# Mutating an antibody Fv against a DUF4404 family protein

The target is a DUF4404 family protein: MGADNPVSIGGSVQGQNVVIGGTQEVHGNLSITVGAGPGPADERERLQQLIDQLTAELSRVPAEHAAEVDEVVLAAEDAVRETEGDSPEQGRLRLRGEALTRAAARLAEIGPGIVALATQVAEAITRFG

The starting antibody Fv is: VH: EVQLVESGGGLVQPGGSLRLSCAASGFTLSIYRMHWVRQAPGKGLEWVASISGSSSSIYYADSVKGRFTISADTSKNTAYLQMNSLRAEDTAVYYCARTFMFGTFDYWGQGTLVTVSS VL: DIQMTQSPSSLSASVGDRVTITCRASQSIYSFFAWYQQKPGKAPKLLIYSASRLASGVPSRFSGSRSGTDFTLTISSLQPEDFATYYCQQYNVSDWTFGQGTKVEIK

Here is the predicted structure of the unmutated complex.
């Protein structure tokens, strides 16, 4: 009903966050605030903020760990790029997230914040599947 | 195929205004960070401004802050650069370019020339 | 702010030569670093990202490396299509700074 129109598939197909059926609070006009959850633009913005924070933390790692930092940078770019298409595959998203957290773990003693941010990135990308 | 096409350049007097457009095709503007980068004749590249796909994160170079405004219209898949209070040192080819969430510019437009002179 | 200093500003070389261009960052940027090639009248083209990774379609004669804050672009055997201006760029932490450029000219 309201989940499909006016907030039907149109919202979910073009990157609008589609929250099906969950909301009980719709009053009057049903522009369906499928906004009970974040929309696709909000998910992208959150992921961007996490990437910015991760990059900042990586920039503070001592220079002798450049190889480990390089691995995290590449894994993060791969993970983020996996979200680029219209229908990212959930299995591939998880695989990229796992690769990112493994790379970040090599910096755990020096940058525990890096591990935490990499984990949040790995979780955030799954929301695009 | 990804394409970026700039338009709106031209000759303008100091103190004048101009609006540049960057029409995107082959990708959805709202999921990329869009940038303007300029190059004065015979000089190097200078980053000018950027906007996130949601338009919620905007940055400007100090040299243009307060005078230039970057924006995007997702319904037209187009980014814009409004340039006010133009000065001779703003004379350049203006490129639009994109990044996908990380900082390399993987695609660039062909550029549009802005000349600011009396 | 992070400054990127390229050297040399220009060089002359012959087809077949090995060419090396360097770029120094004013502070550590790790591998948040790229090289671009620009031919006259054209937009820049990404060559190298993450300091040493070739962008898609870039010939293997191009390579990038890093030692501390010094970054190097090497062309192992210069070809006629490689005469261009090369720019380094850092993309560490919400900042997009380019070097001044290095023009590679035919001798």
């Amino acid at each position: 009903m309201g989940a499909d129109n006016p907030v039907s598939i149109g919202g979910s197909v073009q990157g609008q966050n589609v929250v099906i059926g969950g909301t009980q609070e719709v009053h009057g006009n049903l522009s369906i605030t499928v906004g009970a959850g974040p929309g696709p633009a909000d998910e992208r913005e959150r992921l961007q903020q996490l990437i910015d924070q991760l990059t900042a933390e990586l920039s503070r790692v001592p220079a002798e760990h450049a190889a480990e930092v390089d691995e995290v940078v590449l894994a993060a770019e791969d993970a983020v790029r996996e979200t680029e298409g219209d229908s990212p595959e959930q299995g591939r998203l998880r695989l990229r997230g796992e690769a990112l957290t493994r790379a970040a773990a090599r910096l755990a003693e020096i940058g525990p914040g890096i591990v935490a941010l990499a984990t949040q990135v790995a979780e955030a990308i799954t929301r695009f599947g | 195929e990804v394409q970026l096409v700039e338009s709106g350049g031209g000759l303008v007097q100091p103190g004048g205004s101009l609006r540049l457009s960057c029409a995107a095709s082959g990708f959805t503007l709202s999921i990329y960070r869009m940038h303007w980068v300029r190059q004065a004749p015979g000089k190097g590249l200078e980053w000018v401004a950027s906007i996130s796909g949601s338009s919620s994160s905007i940055y400007y170079a100090d040299s243009v802050k307060g005078r230039f405004t970057i924006s995007a219209d997702t319904s037209k898949n187009t980014a814009y650069l409004q340039m006010n209070s133009l000065r001779a040192e703003d004379t350049a080819v203006y490129y639009c370019a994109r990044t996908f969430m990380f900082g390399t510019f993987d695609y660039w437009g062909q550029g549009t020339l802005v000349t600011v002179s009396s | 702010d992070i400054q990127m200093t390229q050297s040399p500003s220009s060089l002359s070389a012959s087809v077949g030569d090995r060419v090396t261009i360097t770029c120094r960052a004013s502070q550590s940027i790790y591998s948040f670093f790229a090289w671009y090639q620009q031919k006259p009248g054209k937009a820049p083209k990404l060559l190298i990202y993450s300091a040493s990774r070739l962008a898609s379609g870039v010939p293997s004669r191009f390579s990038g490396s890093r030692s501390g804050t010094d970054f190097t672009l090497t062309i192992s055997s210069l070809q006629p299509e490689d005469f261009a201006t090369y720019y380094c760029q850092q993309y560490n932490v919400s900042d997009w700074t380019f070097g001044q450029g290095t023009k590679v000219e035919i001798k």

All structures and effects described here come from comparing computed models of the complex, not from measurement.

## Heavy Tyr32Phe

The first candidate carries heavy Tyr32Phe in CDR-H1 (numbering runs sequentially along each chain), and its predicted affinity is far lower than that of the starting design, our initial incumbent. The tyrosine hydrogen-bonds to Glu84, in a loop of the target. Phenylalanine keeps the ring but lacks the hydroxyl, and the complex can no longer be modelled reliably, which suggests that this polar link matters.

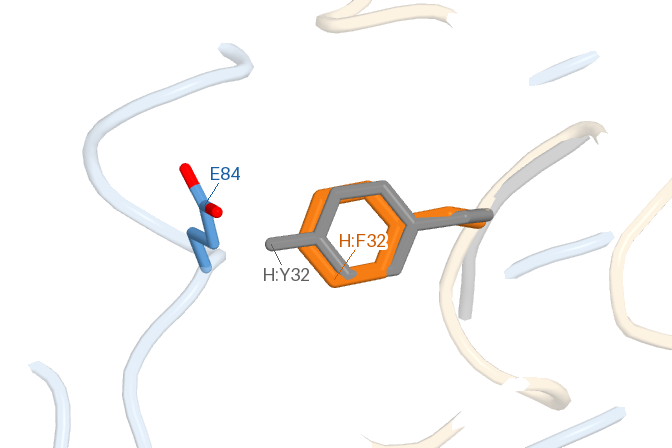
Heavy Tyr32Phe is overlaid on the incumbent's pose near target Glu84, with the old side chain gray, the new one orange and the target blue. The close-ups each come from a single predicted structure, whose polar contacts are dashed; only those that persist from model to model count as bonds in the text.

## Light Ser50Ile

With light Ser50Ile in CDR-L2, predicted affinity is much lower. The serine only grazes target Val73 and Glu77, and the candidate has no dependable binding geometry to inspect. A branched, nonpolar side chain may be too bulky here, or a poor neighbour for the glutamate.

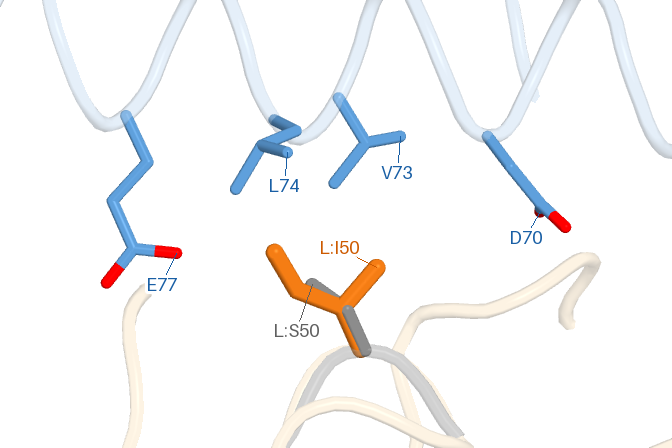
Light Ser50Ile is overlaid on the incumbent's pose beside target Asp70, Val73, Leu74 and Glu77.

## Heavy Phe100Leu

Heavy Phe100Leu, in CDR-H3, lowers predicted affinity. The phenylalanine rests against target Arg44, Val80, Arg81 and Glu84, while the leucine's placement is uncertain. Long charged side chains offer carbon-rich stems for packing, and a broad ring probably covers them better than leucine can.

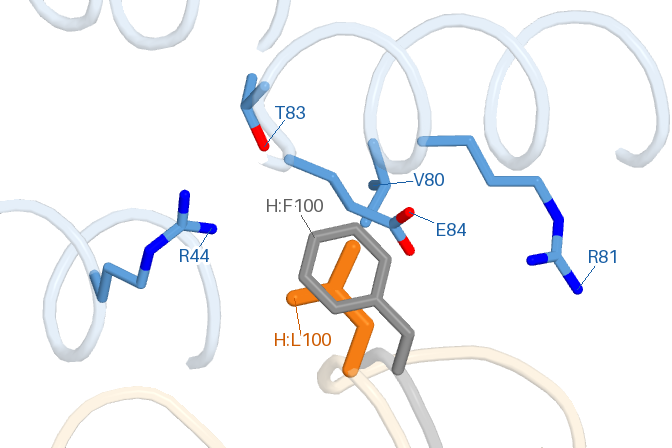
Heavy Phe100Leu is shown with target Arg44, Val80, Arg81 and Glu84.

## Heavy Phe102Glu

Further along CDR-H3, heavy Phe102Glu gives far lower predicted affinity. The original ring lies on Ile51, Ala76 and Glu77 of the target's helices. No trustworthy arrangement emerges for the candidate, plausibly because it gives up nonpolar packing and brings a negative charge toward Glu77.

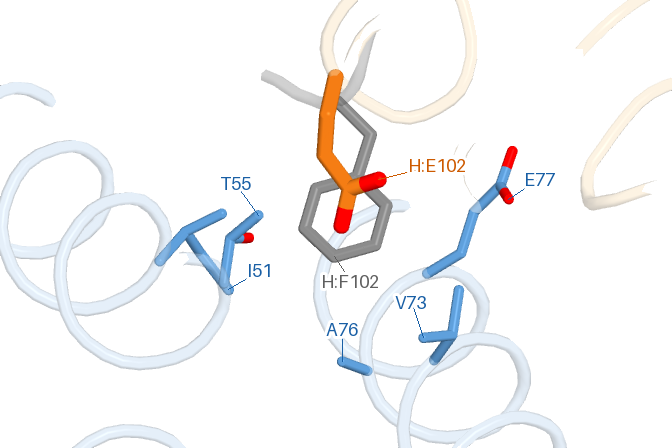
Heavy Phe102Glu is superimposed on the incumbent's pose near target Ile51, Ala76 and Glu77.

## Light Asn92Lys

Predicted affinity is essentially unchanged by light Asn92Lys in CDR-L3. Asparagine brushes target Thr55 and Ser59, and lysine brushes only Ser59. The antibody shifts and trades hydrogen bonds: heavy Ser52 gains one to target Glu45, for example, while light Ser31 loses one to target Asp70. The position appears peripheral, and the mutation is not kept.

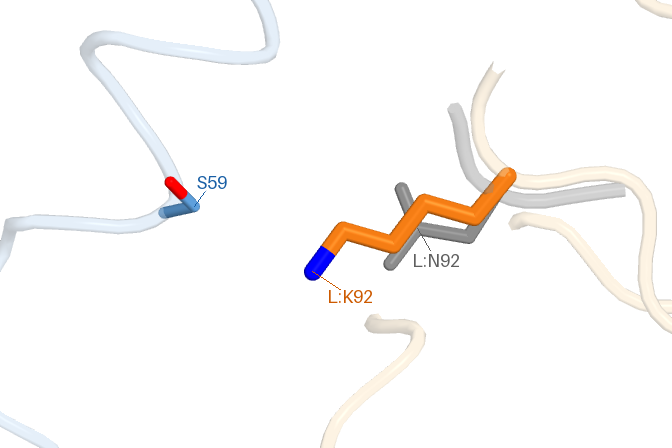
Light Asn92Lys appears beside target Ser59, with the incumbent laid onto the candidate's pose.

## Light Tyr30Glu

In CDR-L1, light Tyr30Glu makes predicted affinity much lower. The tyrosine contacts target Ser59, Ala66 and Val69 and hydrogen-bonds to the backbone of Val61. With glutamate, the binding mode is unresolved. A likely reason is that a carboxylate gains little in return for shedding water against this largely nonpolar patch.

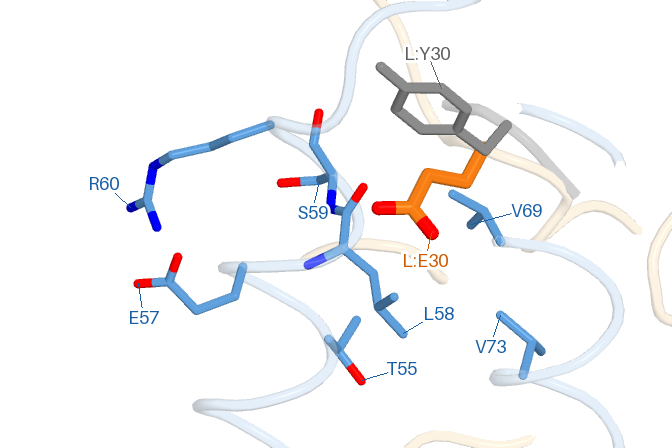
Light Tyr30Glu is overlaid on the incumbent's pose among target Leu58, Ser59, Val69 and Val73.

## Light Arg53Leu

The candidate with light Arg53Leu, in CDR-L2, has lower predicted affinity. Arginine leans on target Leu74, seemingly a good partner for another leucine, yet the candidate cannot be placed with confidence. That contact alone does not explain the loss, though the positive charge may suit the acidic residues along this helix.

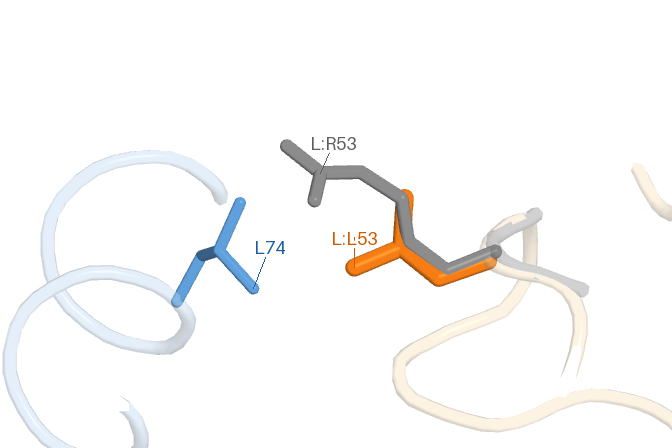
Light Arg53Leu is superimposed on the incumbent's pose next to target Leu74.

## Heavy Phe102Ser

Back in CDR-H3, heavy Phe102Ser sharply lowers predicted affinity. Serine is too small to replace the ring against target Ile51, Ala76 and Glu77, and no convincing complex results. Since both neutral serine and charged glutamate fare badly, losing the large hydrophobic side chain is the likeliest shared cause.

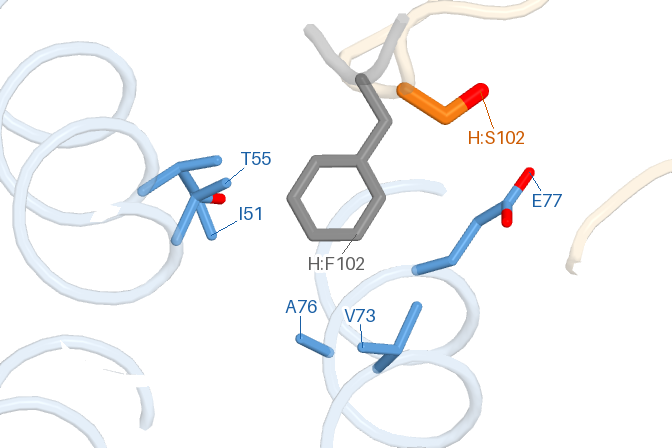
Heavy Phe102Ser is overlaid on the incumbent's pose with target Ile51, Ala76 and Glu77.

## Light Tyr30Leu

Light Tyr30Leu, in CDR-L1, gives higher predicted affinity. The tyrosine's contacts with target Ser59 and Ala66 and its bond to the Val61 backbone disappear, and leucine settles against Leu58, Val69 and Val73. The accompanying shift breaks the bond from heavy Ser56 to target Glu45 and separates heavy Phe102 from target Ala76.

Taken with the glutamate result, this suggests that hydrophobic fit matters more than hydrogen bonding at light position 30. The candidate becomes the incumbent.

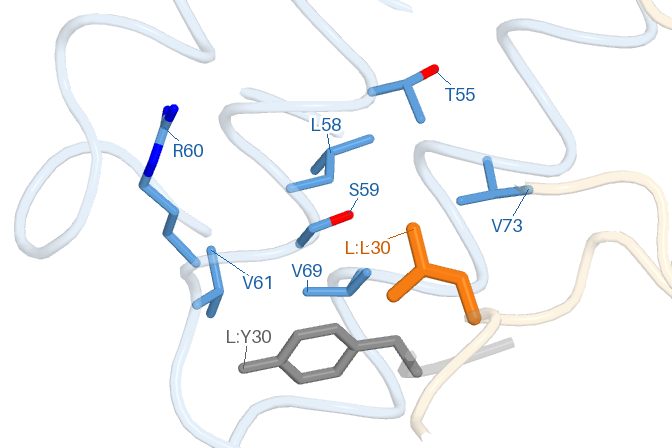
Light Tyr30Leu is shown among target Leu58, Ser59, Val61, Val69 and Val73.

## Heavy Phe100Glu

Added to the new incumbent, heavy Phe100Glu in CDR-H3 lowers predicted affinity. Ring contacts with target Arg44, Val80 and Glu84 give way to a salt bridge with Arg81, but the new carboxylate also lies near target Glu77 and Glu84. The antibody moves, and heavy Tyr32 and Arg98 both lose their links to Glu84. Repulsion and lost contacts seem to outweigh the bridge.

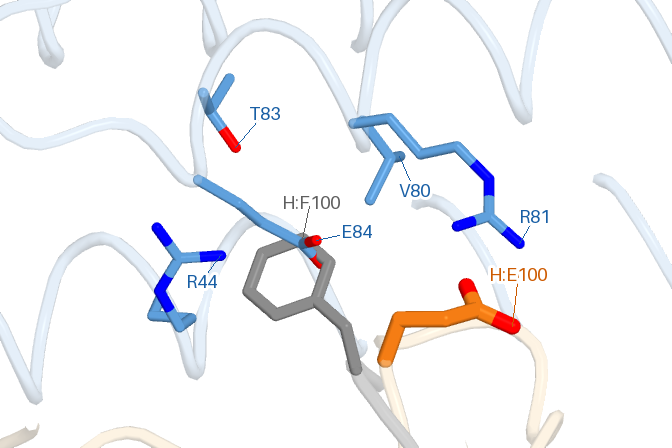
Heavy Phe100Glu is drawn with target Arg44, Val80, Arg81 and Glu84.

## Heavy Phe100Asp

With a shorter acid at the same site, heavy Phe100Asp, predicted affinity is also lower. Aspartate likewise exchanges the ring's packing for a salt bridge to target Arg81, and heavy Tyr32 and Arg98 again release target Glu84. Leucine and both acids all trail phenylalanine, pointing to a preference for the aromatic ring.

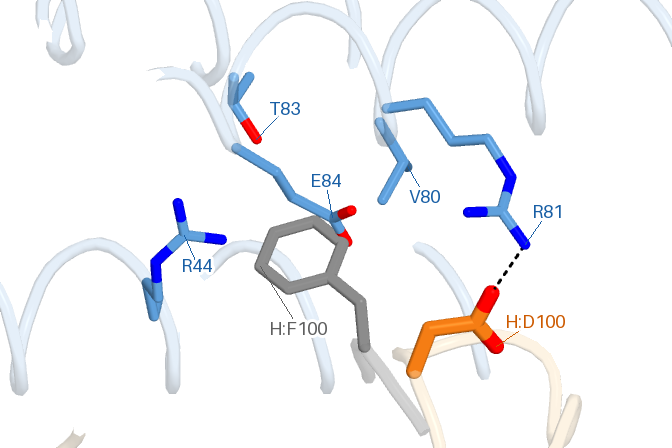
Heavy Phe100Asp appears alongside target Arg44, Val80, Arg81 and Glu84.

## Light Ser31Leu

Predicted affinity is higher with light Ser31Leu in CDR-L1. In the incumbent, serine hardly reaches target Asp70 and Val73, whereas leucine lies against both and extends to Leu74. As the complex adjusts, heavy Ser56 and Phe102 recover their contacts with target Glu45 and Ala76, respectively, although light Leu30 leaves target Val69. Fuller coverage of the helix's nonpolar surface probably explains the gain, and the mutation joins light Tyr30Leu in the incumbent.

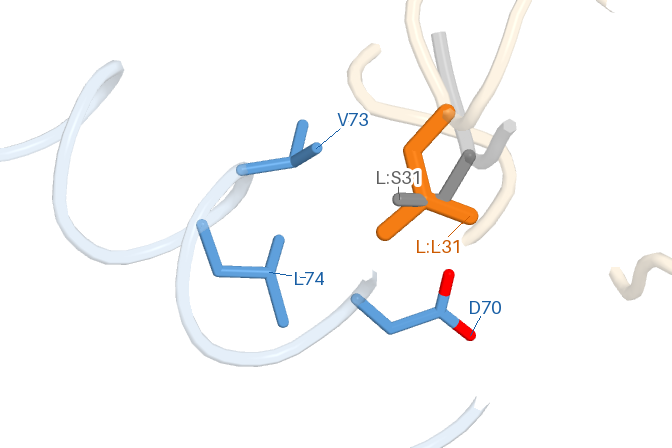
Light Ser31Leu is shown against target Asp70, Val73 and Leu74.

## Heavy Arg98Lys

At the base of CDR-H3, heavy Arg98Lys yields lower predicted affinity. Arginine forms a salt bridge with target Glu84, which lysine scarcely contacts. Gains elsewhere, including a backbone hydrogen bond from heavy Met101 to target Gln48, do not compensate. Positive charge alone appears insufficient without arginine's reach and broad guanidinium group.

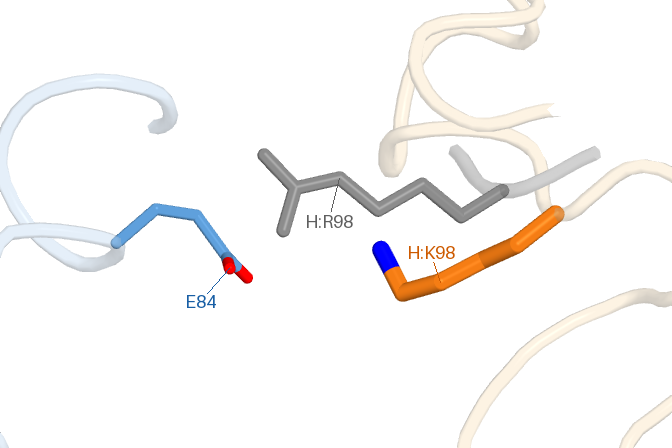
Heavy Arg98Lys is drawn beside target Glu84.

## Heavy Gly103Lys

Heavy Gly103Lys, also in CDR-H3, leaves predicted affinity about level. Glycine has no consistent contact with the target, while lysine forms a salt bridge to Glu84. Meanwhile, light Tyr49 loses its packing against target Arg81. That loss, or the cost of immobilising a flexible side chain, may cancel the benefit, and the incumbent keeps glycine.

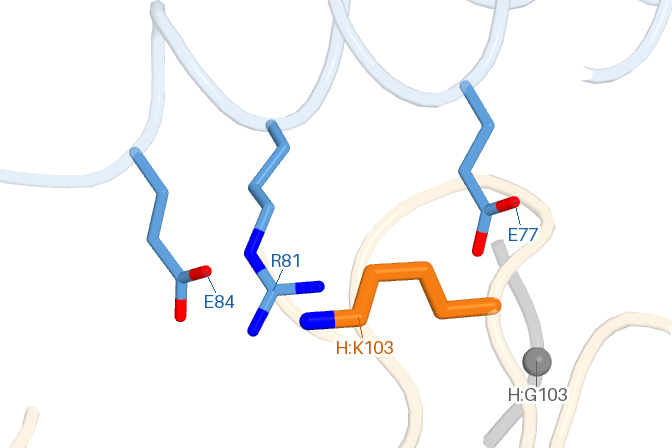
Heavy Gly103Lys appears with target Glu77, Arg81 and Glu84.

## Light Leu31Phe

The CDR-L1 mutation light Leu31Phe sends predicted affinity far lower. Phenylalanine retains leucine's contacts with target Asp70 and Leu74 but misses Val73. So modest a change does not fully explain so large a drop, though a rigid ring may fit this helix less well than a branched chain. Leucine stays.

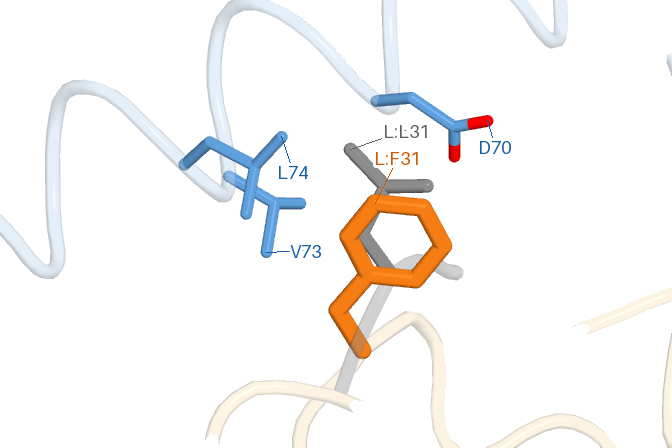
Light Leu31Phe is shown beside target Asp70, Val73 and Leu74.

## Heavy Thr104Tyr

With heavy Thr104Tyr in CDR-H3, predicted affinity is higher. Both residues only skim target Arg81, so direct contacts do not account for the improvement. Elsewhere, heavy Met101 gains its backbone hydrogen bond to target Gln48, and light Leu30 exchanges target Val73 for Ser59 and Val69. Packing is lost between heavy Phe100 and target Val80, and between light Tyr49 and target Arg81. The benefit may be indirect, and the mutation is carried forward.

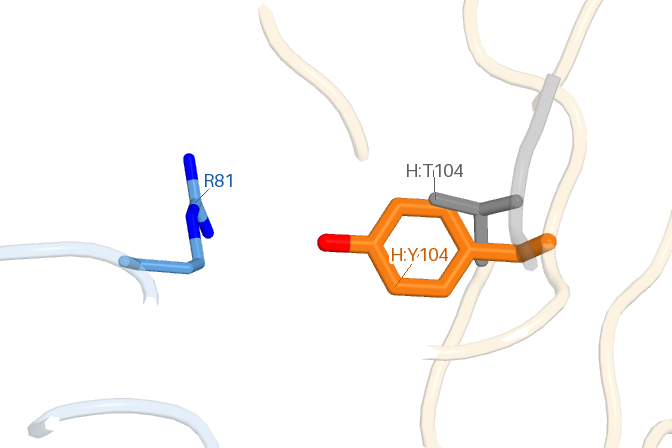
Heavy Thr104Tyr is drawn next to target Arg81.

## Light Tyr30Leu/Ser31Leu with heavy Thr104Tyr

The best design overall combines light Tyr30Leu/Ser31Leu with heavy Thr104Tyr. Its interface is modelled with confidence, and its predicted affinity is far higher than that of the starting antibody.

Its sequence is: VH: EVQLVESGGGLVQPGGSLRLSCAASGFTLSIYRMHWVRQAPGKGLEWVASISGSSSSIYYADSVKGRFTISADTSKNTAYLQMNSLRAEDTAVYYCARTFMFGYFDYWGQGTLVTVSS VL: DIQMTQSPSSLSASVGDRVTITCRASQSILLFFAWYQQKPGKAPKLLIYSASRLASGVPSRFSGSRSGTDFTLTISSLQPEDFATYYCQQYNVSDWTFGQGTKVEIK

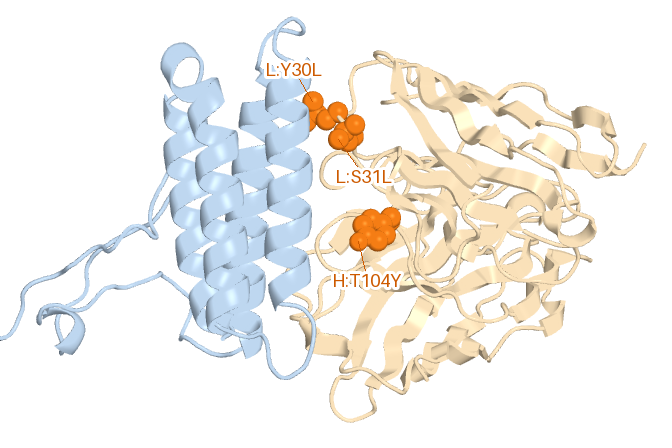
The final complex shows the target in pale blue and the antibody in pale orange, with side chains that differ from the start as orange spheres.

## What this target wants from a binder

The predictions favor well-fitted hydrophobic side chains on the target's helices. Leucines at light positions 30 and 31 cover the patch formed by target Leu58, Val69, Val73 and Leu74. Phenylalanine is preferred at heavy position 100, against target Arg44 and Glu84, and at heavy position 102, against Ile51, Ala76, Glu77 and Val80. Between them, heavy Met101 is well packed, though no candidate tests it. Tyrosine is favored over threonine at heavy position 104, for reasons that remain unclear.

Around that packing, the models favor specific polar partners. Heavy Tyr32 and Arg98 supply a hydroxyl and a guanidinium group to target Glu84. In the final complex, the small light Ser50 hydrogen-bonds to target Glu77, and light Arg53 forms salt bridges with Glu77 and Asp78.

The predictions argue against acids at light position 30 or heavy positions 100 and 102, and against shrinking either of those heavy-chain rings. They also disfavor phenylalanine at light position 31, nonpolar replacements for the polar partners, and lysine in place of heavy Arg98. An added salt bridge should not be expected to raise affinity by itself, especially when it displaces good packing.